Researcher: The target is a PHP domain-containing protein from Chloroflexota.

Target sequence: MPYLEFHIHTKAGSADSSITVDQLGEAAAAQGTHGLVIAEHFRVWTDWERDGFEARWGVRVYPAVEVTTNRGHIIVIGAEPAEKLPGTVEELLPYASSRGHRTIWAHPFRHYFDSIHGSQRPPFEAGLSPEELAQDPMLARADAIEAVNAICTDRENQLAAAVGALLGKPLTLGSDAHELDHVGAQRMEVLALPADIRELGDLLGELRGAAAGPAR

Starting minibinder: VEELIADTFLLFFDLYLKIIEKFEDDEENKFSKNFYLERFSNMYGYFISLVERYKSSDGNEEAKEEFKKDILFLLEFIIDLLEELKNDKSKSNF

Co-folded model of the target and the binder:
């Protein structure tokens, strides 16, 4: 069965990543990963970059972008290179839906239990139960919830999984890889490798957050 | 020409940081200071990526056209974000 790895950053689009494109390709191929959702911080890989990577490594690429918003990070799947994306979840989620893009709310509760926020606006009101958080209308509009992020604490991930389940949302796993040894940290075993972005979007609706286990 | 483009964008990034440093968080603001800092980091990373791709292309005509499109997108994005920052500052007193 094919393995997909979500939520990966490279030096080609993410300044905080130390992973080169070639390092990613070599690692994914060696690990037997069949598809990668590349979610750079600002840009979407071009068709030329995707096709070159796929030809060289035999690993499929699904270009995406991790958008910084007023309420955390949203991975948008299917956006075109240089497509302008709104900076609020209130605008972004309806916009993405109207364009046929798919959205994943990345690590929604990262830092949720931290006591120091200062004058920053947190993505969610502190001190809420999973049932109360599940009443958030913007969470309900995302296509999927990232239930496990490799950089989050267990408590943060448990909250994400609980809220996502209460919402009846598809659940993803994310490596949030920024260093080479993070690649393969969270992989999903799927029934069929999506041929393109459209098929990935259809698959997304069926994901339940089951880990494939460590890379071979 | 590439040096001039790089120098111009570095001036924009410096201006952006100076404006953000004076930004004071307020619940009435559309975005937080951290939002603007994070967007800055993302734009800077994209700019570095564009310059590197252009240099590696060695001036190929197709690469020049793609660079023009990408650099114009980045410029439009910087202008839009600076306008958003100015409109959002209720207490920064530009």
């Amino acid at each position: 069965m094919p393995y997909l790895e979500f939520h990966i950053h490279t030096k080609a689009g993410s300044a905080d990543s130390s992973i080169t494109v070639d390092q990613l390709g070599e690692a994914a191929a060696a690990q037997g990963t069949h598809g990668l959702v590349i979610a750079e911080h600002f840009r979407v890989w071009t068709d030329w970059e995707r096709d070159g990577f796929e030809a060289r490594w035999g690993v499929r690429v699904y270009p995406a972008v991790e958008v910084t918003t007023n309420r955390g990070h949203i991975i948008v799947i299917g956006a075109e290179p240089a497509e302008k994306l709104p900076g609020t979840v209130e605008e972004l989620l309806p916009y993405a839906s109207s364009r046929g893009h798919r959205t994943i709310w990345a690590h929604p509760f990262r830092h949720y239990f931290d006591s120091i926020h200062g004058s920053q606006r947190p993505p969610f009101e502190a001190g809420l139960s999973p049932e109360e958080l599940a009443q958030d209308p913007m969470l309900a509009r995302a296509d999927a919830i990232e239930a496990v992020n490799a950089i989050c604490t267990d408590r943060e991930n448990q909250l994400a999984a609980a809220v996502g389940a209460l919402l009846g949302k598809p659940l993803t796993l994310g490596s949030d890889a920024h260093e080479l040894d993070h690649v393969g940290a969270q992989r999903m075993e799927v029934l069929a490798l999506p041929a393109d972005i459209r098929e990935l979007g259809d698959l997304l609706g069926e994901l339940r957050g089951a880990a494939a286990g460590p890379a071979r | 020409v590439e040096e001039l483009i790089a120098d111009t964008f570095l001036l924009f990034f410096d201006l952006y940081l100076k404006i953000i440093e004076k930004f004071e968080d307020d619940e009435e603001n559309k975005f937080s200071k951290n939002f603007y800092l994070e967007r800055f980091s993302n734009m800077y990373g994209y700019f570095i990526s564009l310059v590197e791709r252009y240099k590696s292309s060695d001036g190929n005509e197709e690469a020049k056209e793609e660079f023009k499109k990408d650099i114009l997108f980045l410029l439009e994005f910087i202008i839009d974000l600076l306008e958003e920052l100015k409109n959002d500052k209720s207490k920064s007193n530009f």

Modeller: The structures and binding effects here are model predictions, not experimental findings.

Researcher: Lys30, in binder helix 2, rests on target Thr88, forms a salt bridge with Glu91 and makes a backbone hydrogen bond to Arg121. Tell me what K30E does to predicted affinity.

Modeller: It lowers it sharply, leaving no reliable pose. Reversing the charge probably turns attraction to target Glu91 into repulsion.

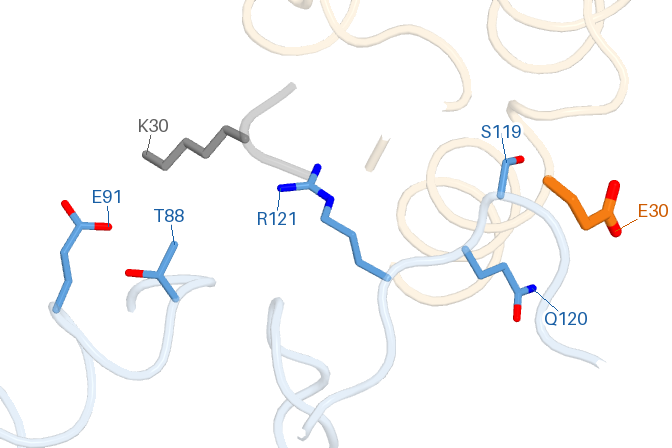
K30E laid onto the earlier pose near target Thr88, Glu91 and Arg121, with the old side chain gray, the new orange and the target blue. Each close-up shows one of several predicted models, with close polar atoms joined by dashes; a bond that most other predictions lack is treated as absent in the text.

Researcher: Binder Phe35 lies against target Thr68 and Thr69, Glu38 hydrogen-bonds to Thr68 and His73, Tyr46 covers Phe42 and Arg43, and Glu76 pairs with Lys84. Do F35L, E38L, Y46F and E76R together strengthen modelled binding?

Modeller: No, it gets much weaker, and the binder cannot be placed with confidence. Leucine cannot make Glu38's hydrogen bonds, and arginine might repel target Lys84, but no single change can be blamed.

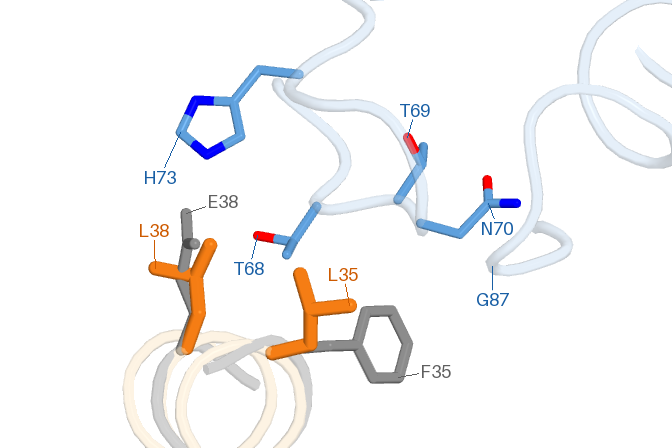
E38L and F35L laid onto the earlier pose, near target Thr68, Thr69 and His73.

Researcher: Asp70, in binder helix 3, has no lasting target contact. How would predicted binding shift with D70A?

Modeller: It would probably strengthen, so this mutant becomes the incumbent, the best so far. Ala70 makes no steady contact either, though binder Ser49 gains a hydrogen bond to the backbone of target Lys11. Alanine favors helices and may steady this one.

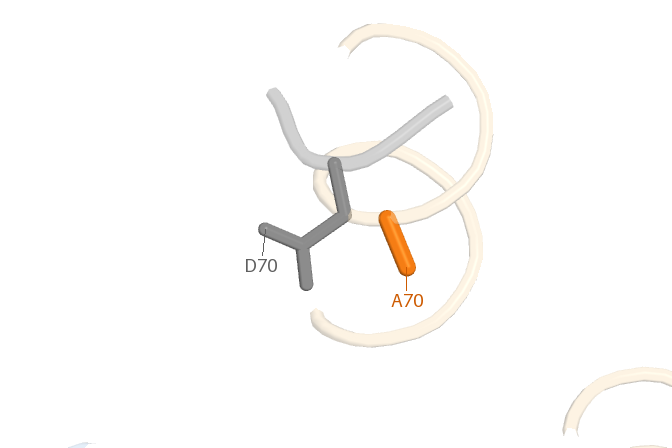
D70A, with no target residue close enough to draw.

Researcher: Binder Arg39 and Ser49 hydrogen-bond to the backbones of target Thr68 and Lys11, respectively. Phe73 and Phe77 both touch target Phe42, and Phe73 also reaches Ala82. Is the mutant with R39V, S49W, F73Y and F77N predicted to bind more strongly?

Modeller: Yes, it appears to, and all four carry forward. Val39 sits against target Thr68, Trp49 covers Ala12 and Arg43, Tyr73 adds a hydrogen bond to the Glu83 backbone, and Asn77 still meets Phe42. The pose shifts, bringing binder Phe31 onto target Ser119, Gln120 and Arg121 while Lys30 leaves Thr88. The new packing may help, but the credit belongs to the set.

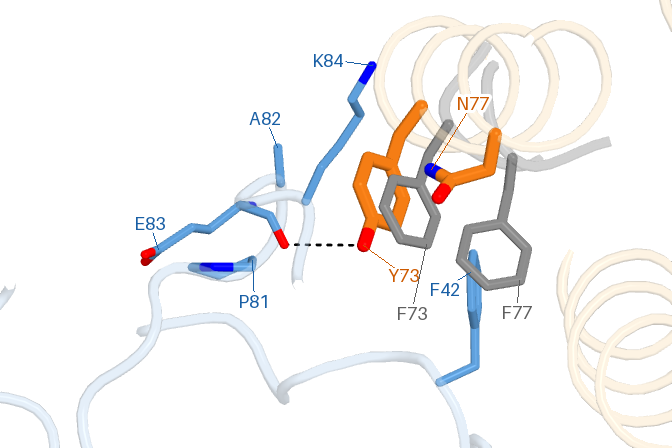
F73Y and F77N near target Phe42, Ala82 and Glu83.

Researcher: Binder Glu24 has no steady contact, Trp49 covers target Ala12 and Arg43, Glu76 grazes Lys84, and terminal Phe94 touches Asn70, Thr88 and Arg121. Is the modelled interaction reinforced by E24K, W49F, E76D and F94Q?

Modeller: No, it is likely left about as is, and the incumbent stays. Phe49 keeps only target Ala12, Lys24 and Gln94 hold no contacts, and Asp76 forms a salt bridge with Lys84. Gains and losses may cancel.

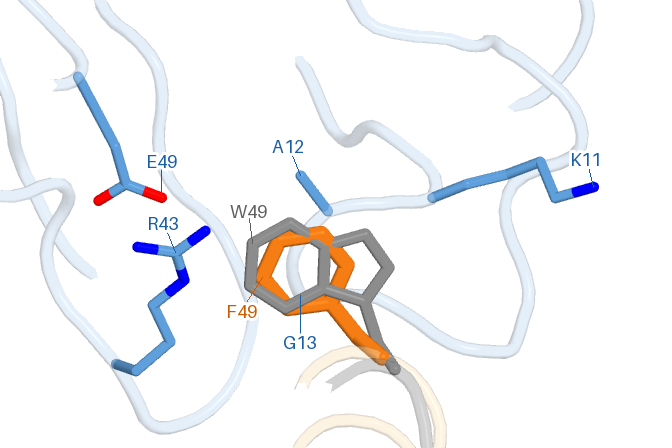
W49F near target Ala12 and Arg43.

Researcher: Leu11, in binder helix 1, has no regular contact with the target. Assume L11I were introduced. Is binding predicted to drop?

Modeller: Yes, it is predicted to drop. Ile11 stays off the interface, yet binder Val39 loses target Thr68, and Tyr73 loses its hydrogen bond to Glu83. Isoleucine branches close to the backbone and may disturb how the helices fit together.

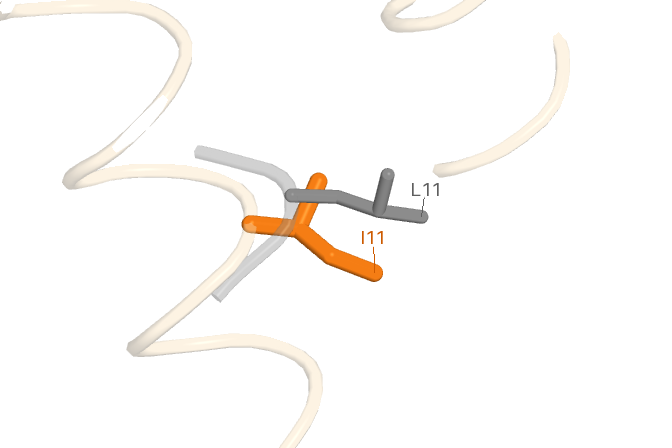
L11I, with no target residue within drawing range.

Researcher: Binder Lys30 now only brushes target Gly118. Tell me what K30Q does to computed affinity.

Modeller: It lowers it. Gln30 holds no contact, and binder Phe31 slips off target Ser119 and Gln120. New contacts, including a salt bridge from binder Asp88 to target Arg121, do not appear to compensate. Lysine may help position its neighbor.

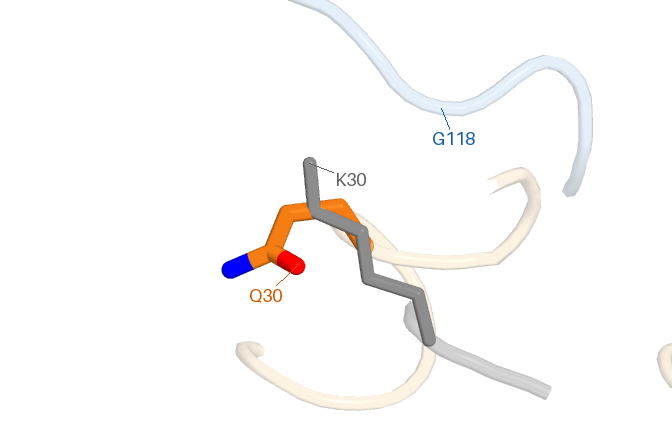
K30Q near target Gly118.

Researcher: Binder Tyr73 leans on target Phe42 and Ala82 and hydrogen-bonds to the Glu83 backbone. Does Y73W strengthen predicted binding?

Modeller: No, it gets weaker. Trp73 keeps that packing, adds target Arg43 and moves its hydrogen bond to the Ala82 backbone. The contacts don't explain the loss, though the larger ring may fit less comfortably.

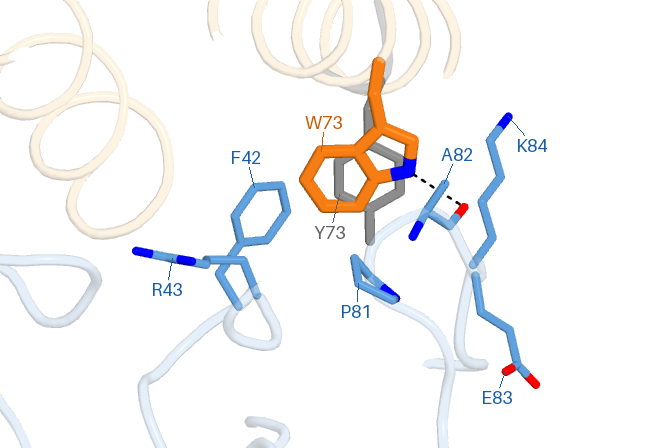
Y73W near target Phe42, Arg43, Ala82 and Glu83.

Researcher: Met43, in binder helix 2, presses against target Phe42. How would modelled binding shift with M43N?

Modeller: It would likely weaken greatly, with no dependable pose. Short, polar asparagine is probably a poor substitute for a flexible, nonpolar chain against that aromatic ring.

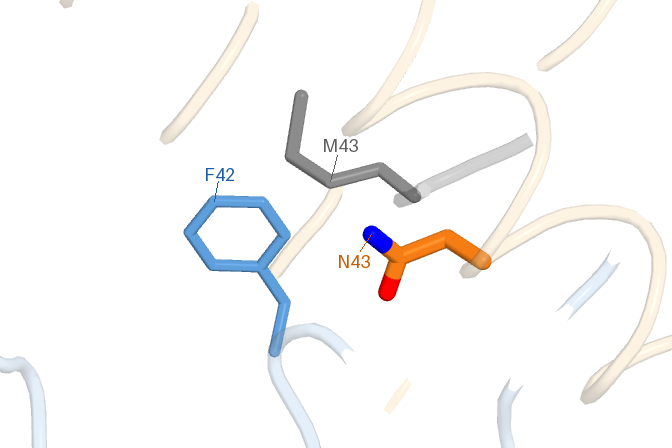
M43N beside target Phe42.

Researcher: Binder Phe31 spans the target loop from Ser119 to Pro122, Leu74 and Asn77 touch Phe42, and Glu76 skims Lys84. Is the mutant with F31H, L74F, E76A and N77T predicted to bind more strongly?

Modeller: No, it appears to bind far more weakly, and no convincing pose emerges. The changes may disturb both the loop contact and the packing around target Phe42, but their effects cannot be separated.

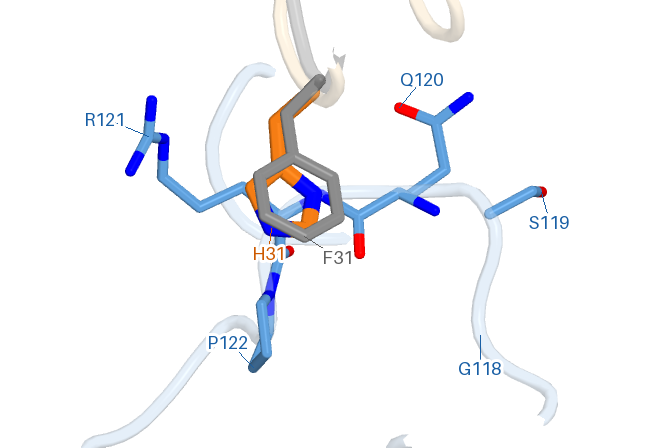
F31H laid onto the earlier pose, beside target residues Gly118 to Pro122.

Researcher: Gly45, in binder helix 2, just reaches target Ala15. Is the predicted interaction reinforced by G45I?

Modeller: No, it is likely badly undermined, and the pose becomes uncertain. The helix probably passes too close to the target here to admit a bulky side chain.

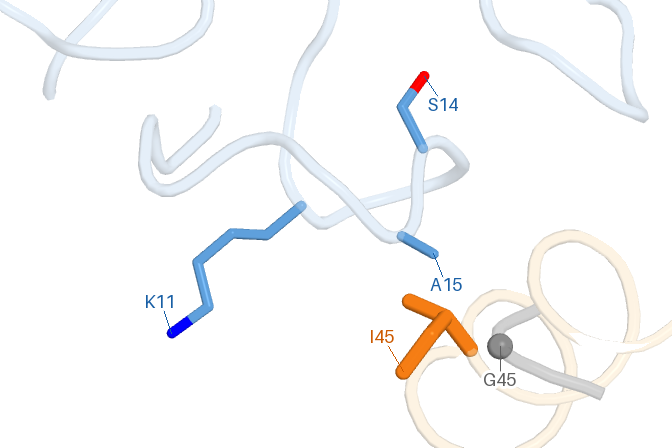
G45I near target Lys11, Ser14 and Ala15.

Researcher: Assume F31L alone were introduced, replacing the binder ring that lies along target Ser119 to Pro122. Is binding predicted to drop?

Modeller: Yes, steeply. Leu31 retains only target Arg121, while binder Asn34 and Glu38 lose hydrogen bonds to Ser119 and Gln120. Being hydrophobic seems insufficient, and the loop probably needs a broad, flat ring.

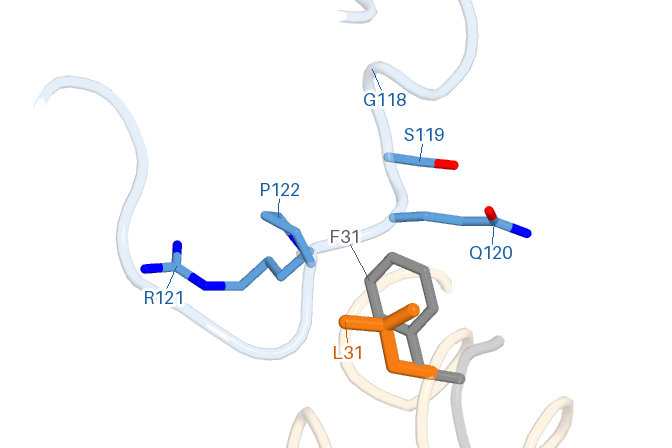
F31L beside target residues Gly118 to Pro122.

Researcher: Asn77, in binder helix 3, rests against target Phe42. Tell me what N77D does to predicted affinity.

Modeller: It lowers it greatly. Asp77 gains a salt bridge with target Lys84 but leaves Phe42, and binder Phe31, Phe35 and Val39 each lose a contact. A charge beside that ring may cost more than the bridge repays.

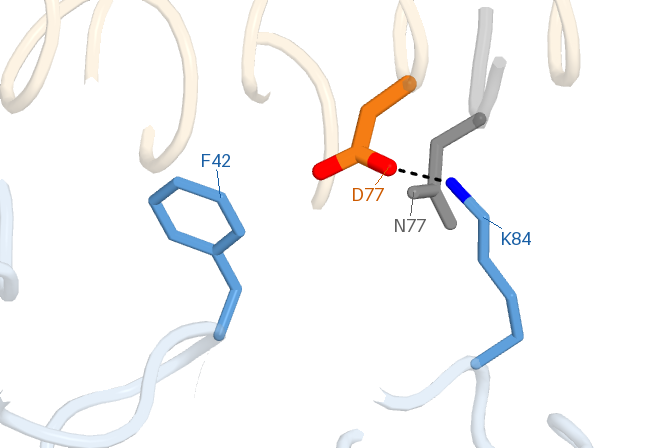
N77D near target Phe42 and Lys84.

Researcher: Binder Glu76 makes only glancing contact with target Lys84. Does E76F strengthen computed binding?

Modeller: No, it gets weaker. Phe76 finds no steady partner, binder Val39 loses target Thr68, and Arg53 loses its salt bridge with Glu49. An acid may suit the neighborhood of Lys84, consistent with the level result for the mutant containing Asp76.

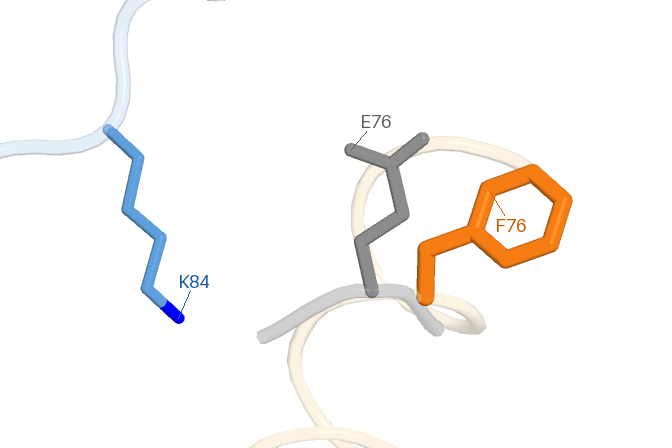
E76F near target Lys84.

Researcher: Arg53, in binder helix 2, forms that salt bridge with target Glu49. How would predicted binding shift with R53K?

Modeller: It would probably not shift much, so the incumbent keeps arginine. Lys53 only grazes target Glu49. Either positive charge is enough, or the bridge contributes little.

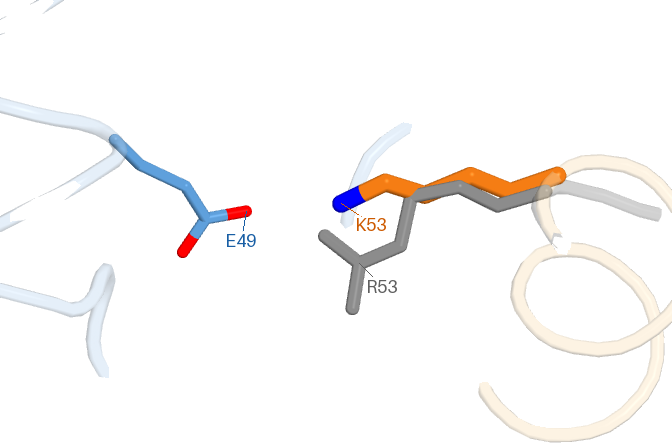
R53K near target Glu49.

Researcher: Take binder Phe31 again, lying along target Ser119 to Pro122. Is the F31Q mutant predicted to bind more strongly?

Modeller: No, it appears to bind much more weakly. Gln31 touches only target Arg121, and binder Glu38 loses its hydrogen bond to Gln120. Like leucine, glutamine probably cannot cover the loop as the ring does.

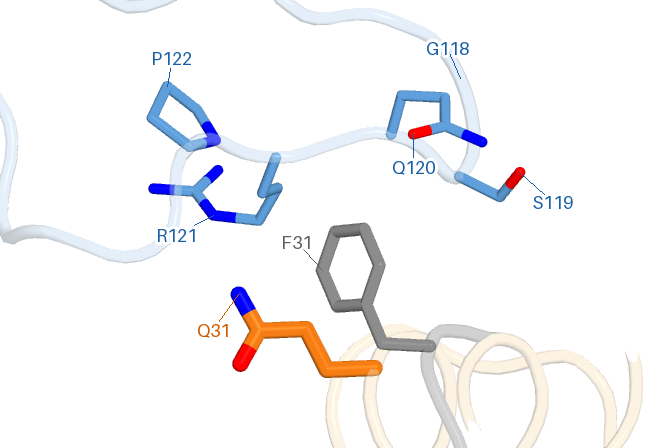
F31Q beside target residues Gly118 to Pro122.

Researcher: Asn87 sits in a binder loop without a steady target contact. Is the modelled interaction reinforced by N87K?

Modeller: Yes, likely reinforced, making this the incumbent. Lys87 has no steady partner either, but binder Ser32 gains a hydrogen bond to target Arg121 and Asn93 settles on Thr88, while Tyr73 loses its bond to Glu83. The effect seems indirect, perhaps through repositioning the binder's tail.

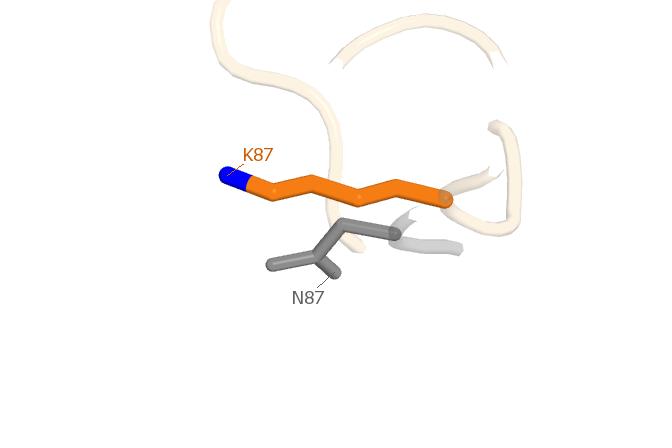
N87K, with no target residue near enough to show.

Researcher: In this incumbent, Lys30 lightly touches target Ile116 and Gly118. Assume K30Q were introduced here. Is binding predicted to drop?

Modeller: Yes, by a large margin. Gln30 meets target Gln120, but binder Phe31 loses Ser119 and Pro122 and picks up Asn70. Again, lysine seems to keep that ring in place.

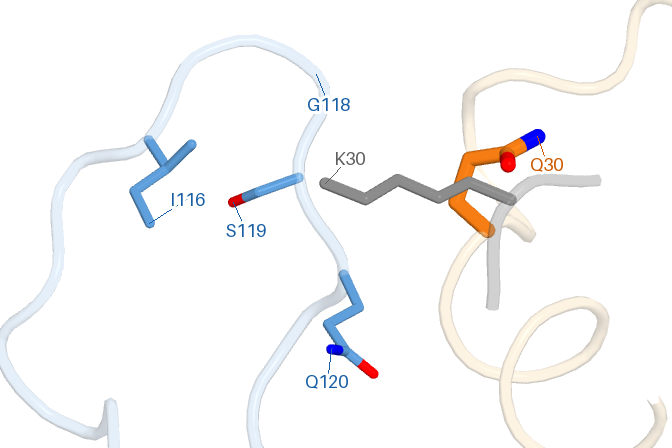
K30Q near target Ile116, Gly118, Ser119 and Gln120.

Researcher: Which design comes out best overall?

Modeller: The one carrying R39V, S49W, D70A, F73Y, F77N and N87K. It is predicted to bind far better than the start, with a confidently modelled interface.

Final sequence: VEELIADTFLLFFDLYLKIIEKFEDDEENKFSKNFYLEVFSNMYGYFIWLVERYKSSDGNEEAKEEFKKAILYLLENIIDLLEELKKDKSKSNF

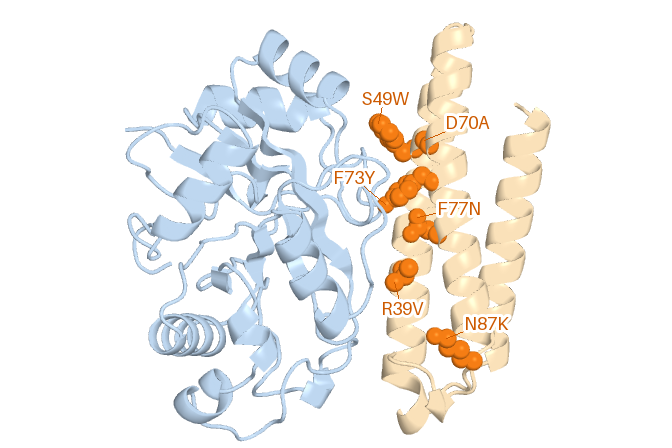
The whole final complex, with the target pale blue, the binder pale orange and side chains that differ from the start as orange spheres.

Researcher: What does this target want from a binder?

Modeller: The predictions favor phenylalanine at binder position 31 against the target's Ser119 to Pro122 loop, with lysine beside it at 30. They favor surrounding target Phe42 with uncharged side chains: Met43, Tyr46, Tyr73, Leu74 and Asn77. Between these patches, binder Phe35 and Val39 pack against target Thr68, and Glu38 hydrogen-bonds to Thr68, His73 and Gln120, though none of the three is tested alone. Binder position 49 seems to accept an aromatic ring, 53 either arginine or lysine, and 76 an acid. Away from the interface, Leu11, Ala70 and Lys87 are preferred.

The predictions argue against replacing the binder's Lys30 or Phe31, a short polar residue at 43, bulk at 45, tryptophan at 73, phenylalanine at 76, and a negative charge at 77, even when it makes a salt bridge.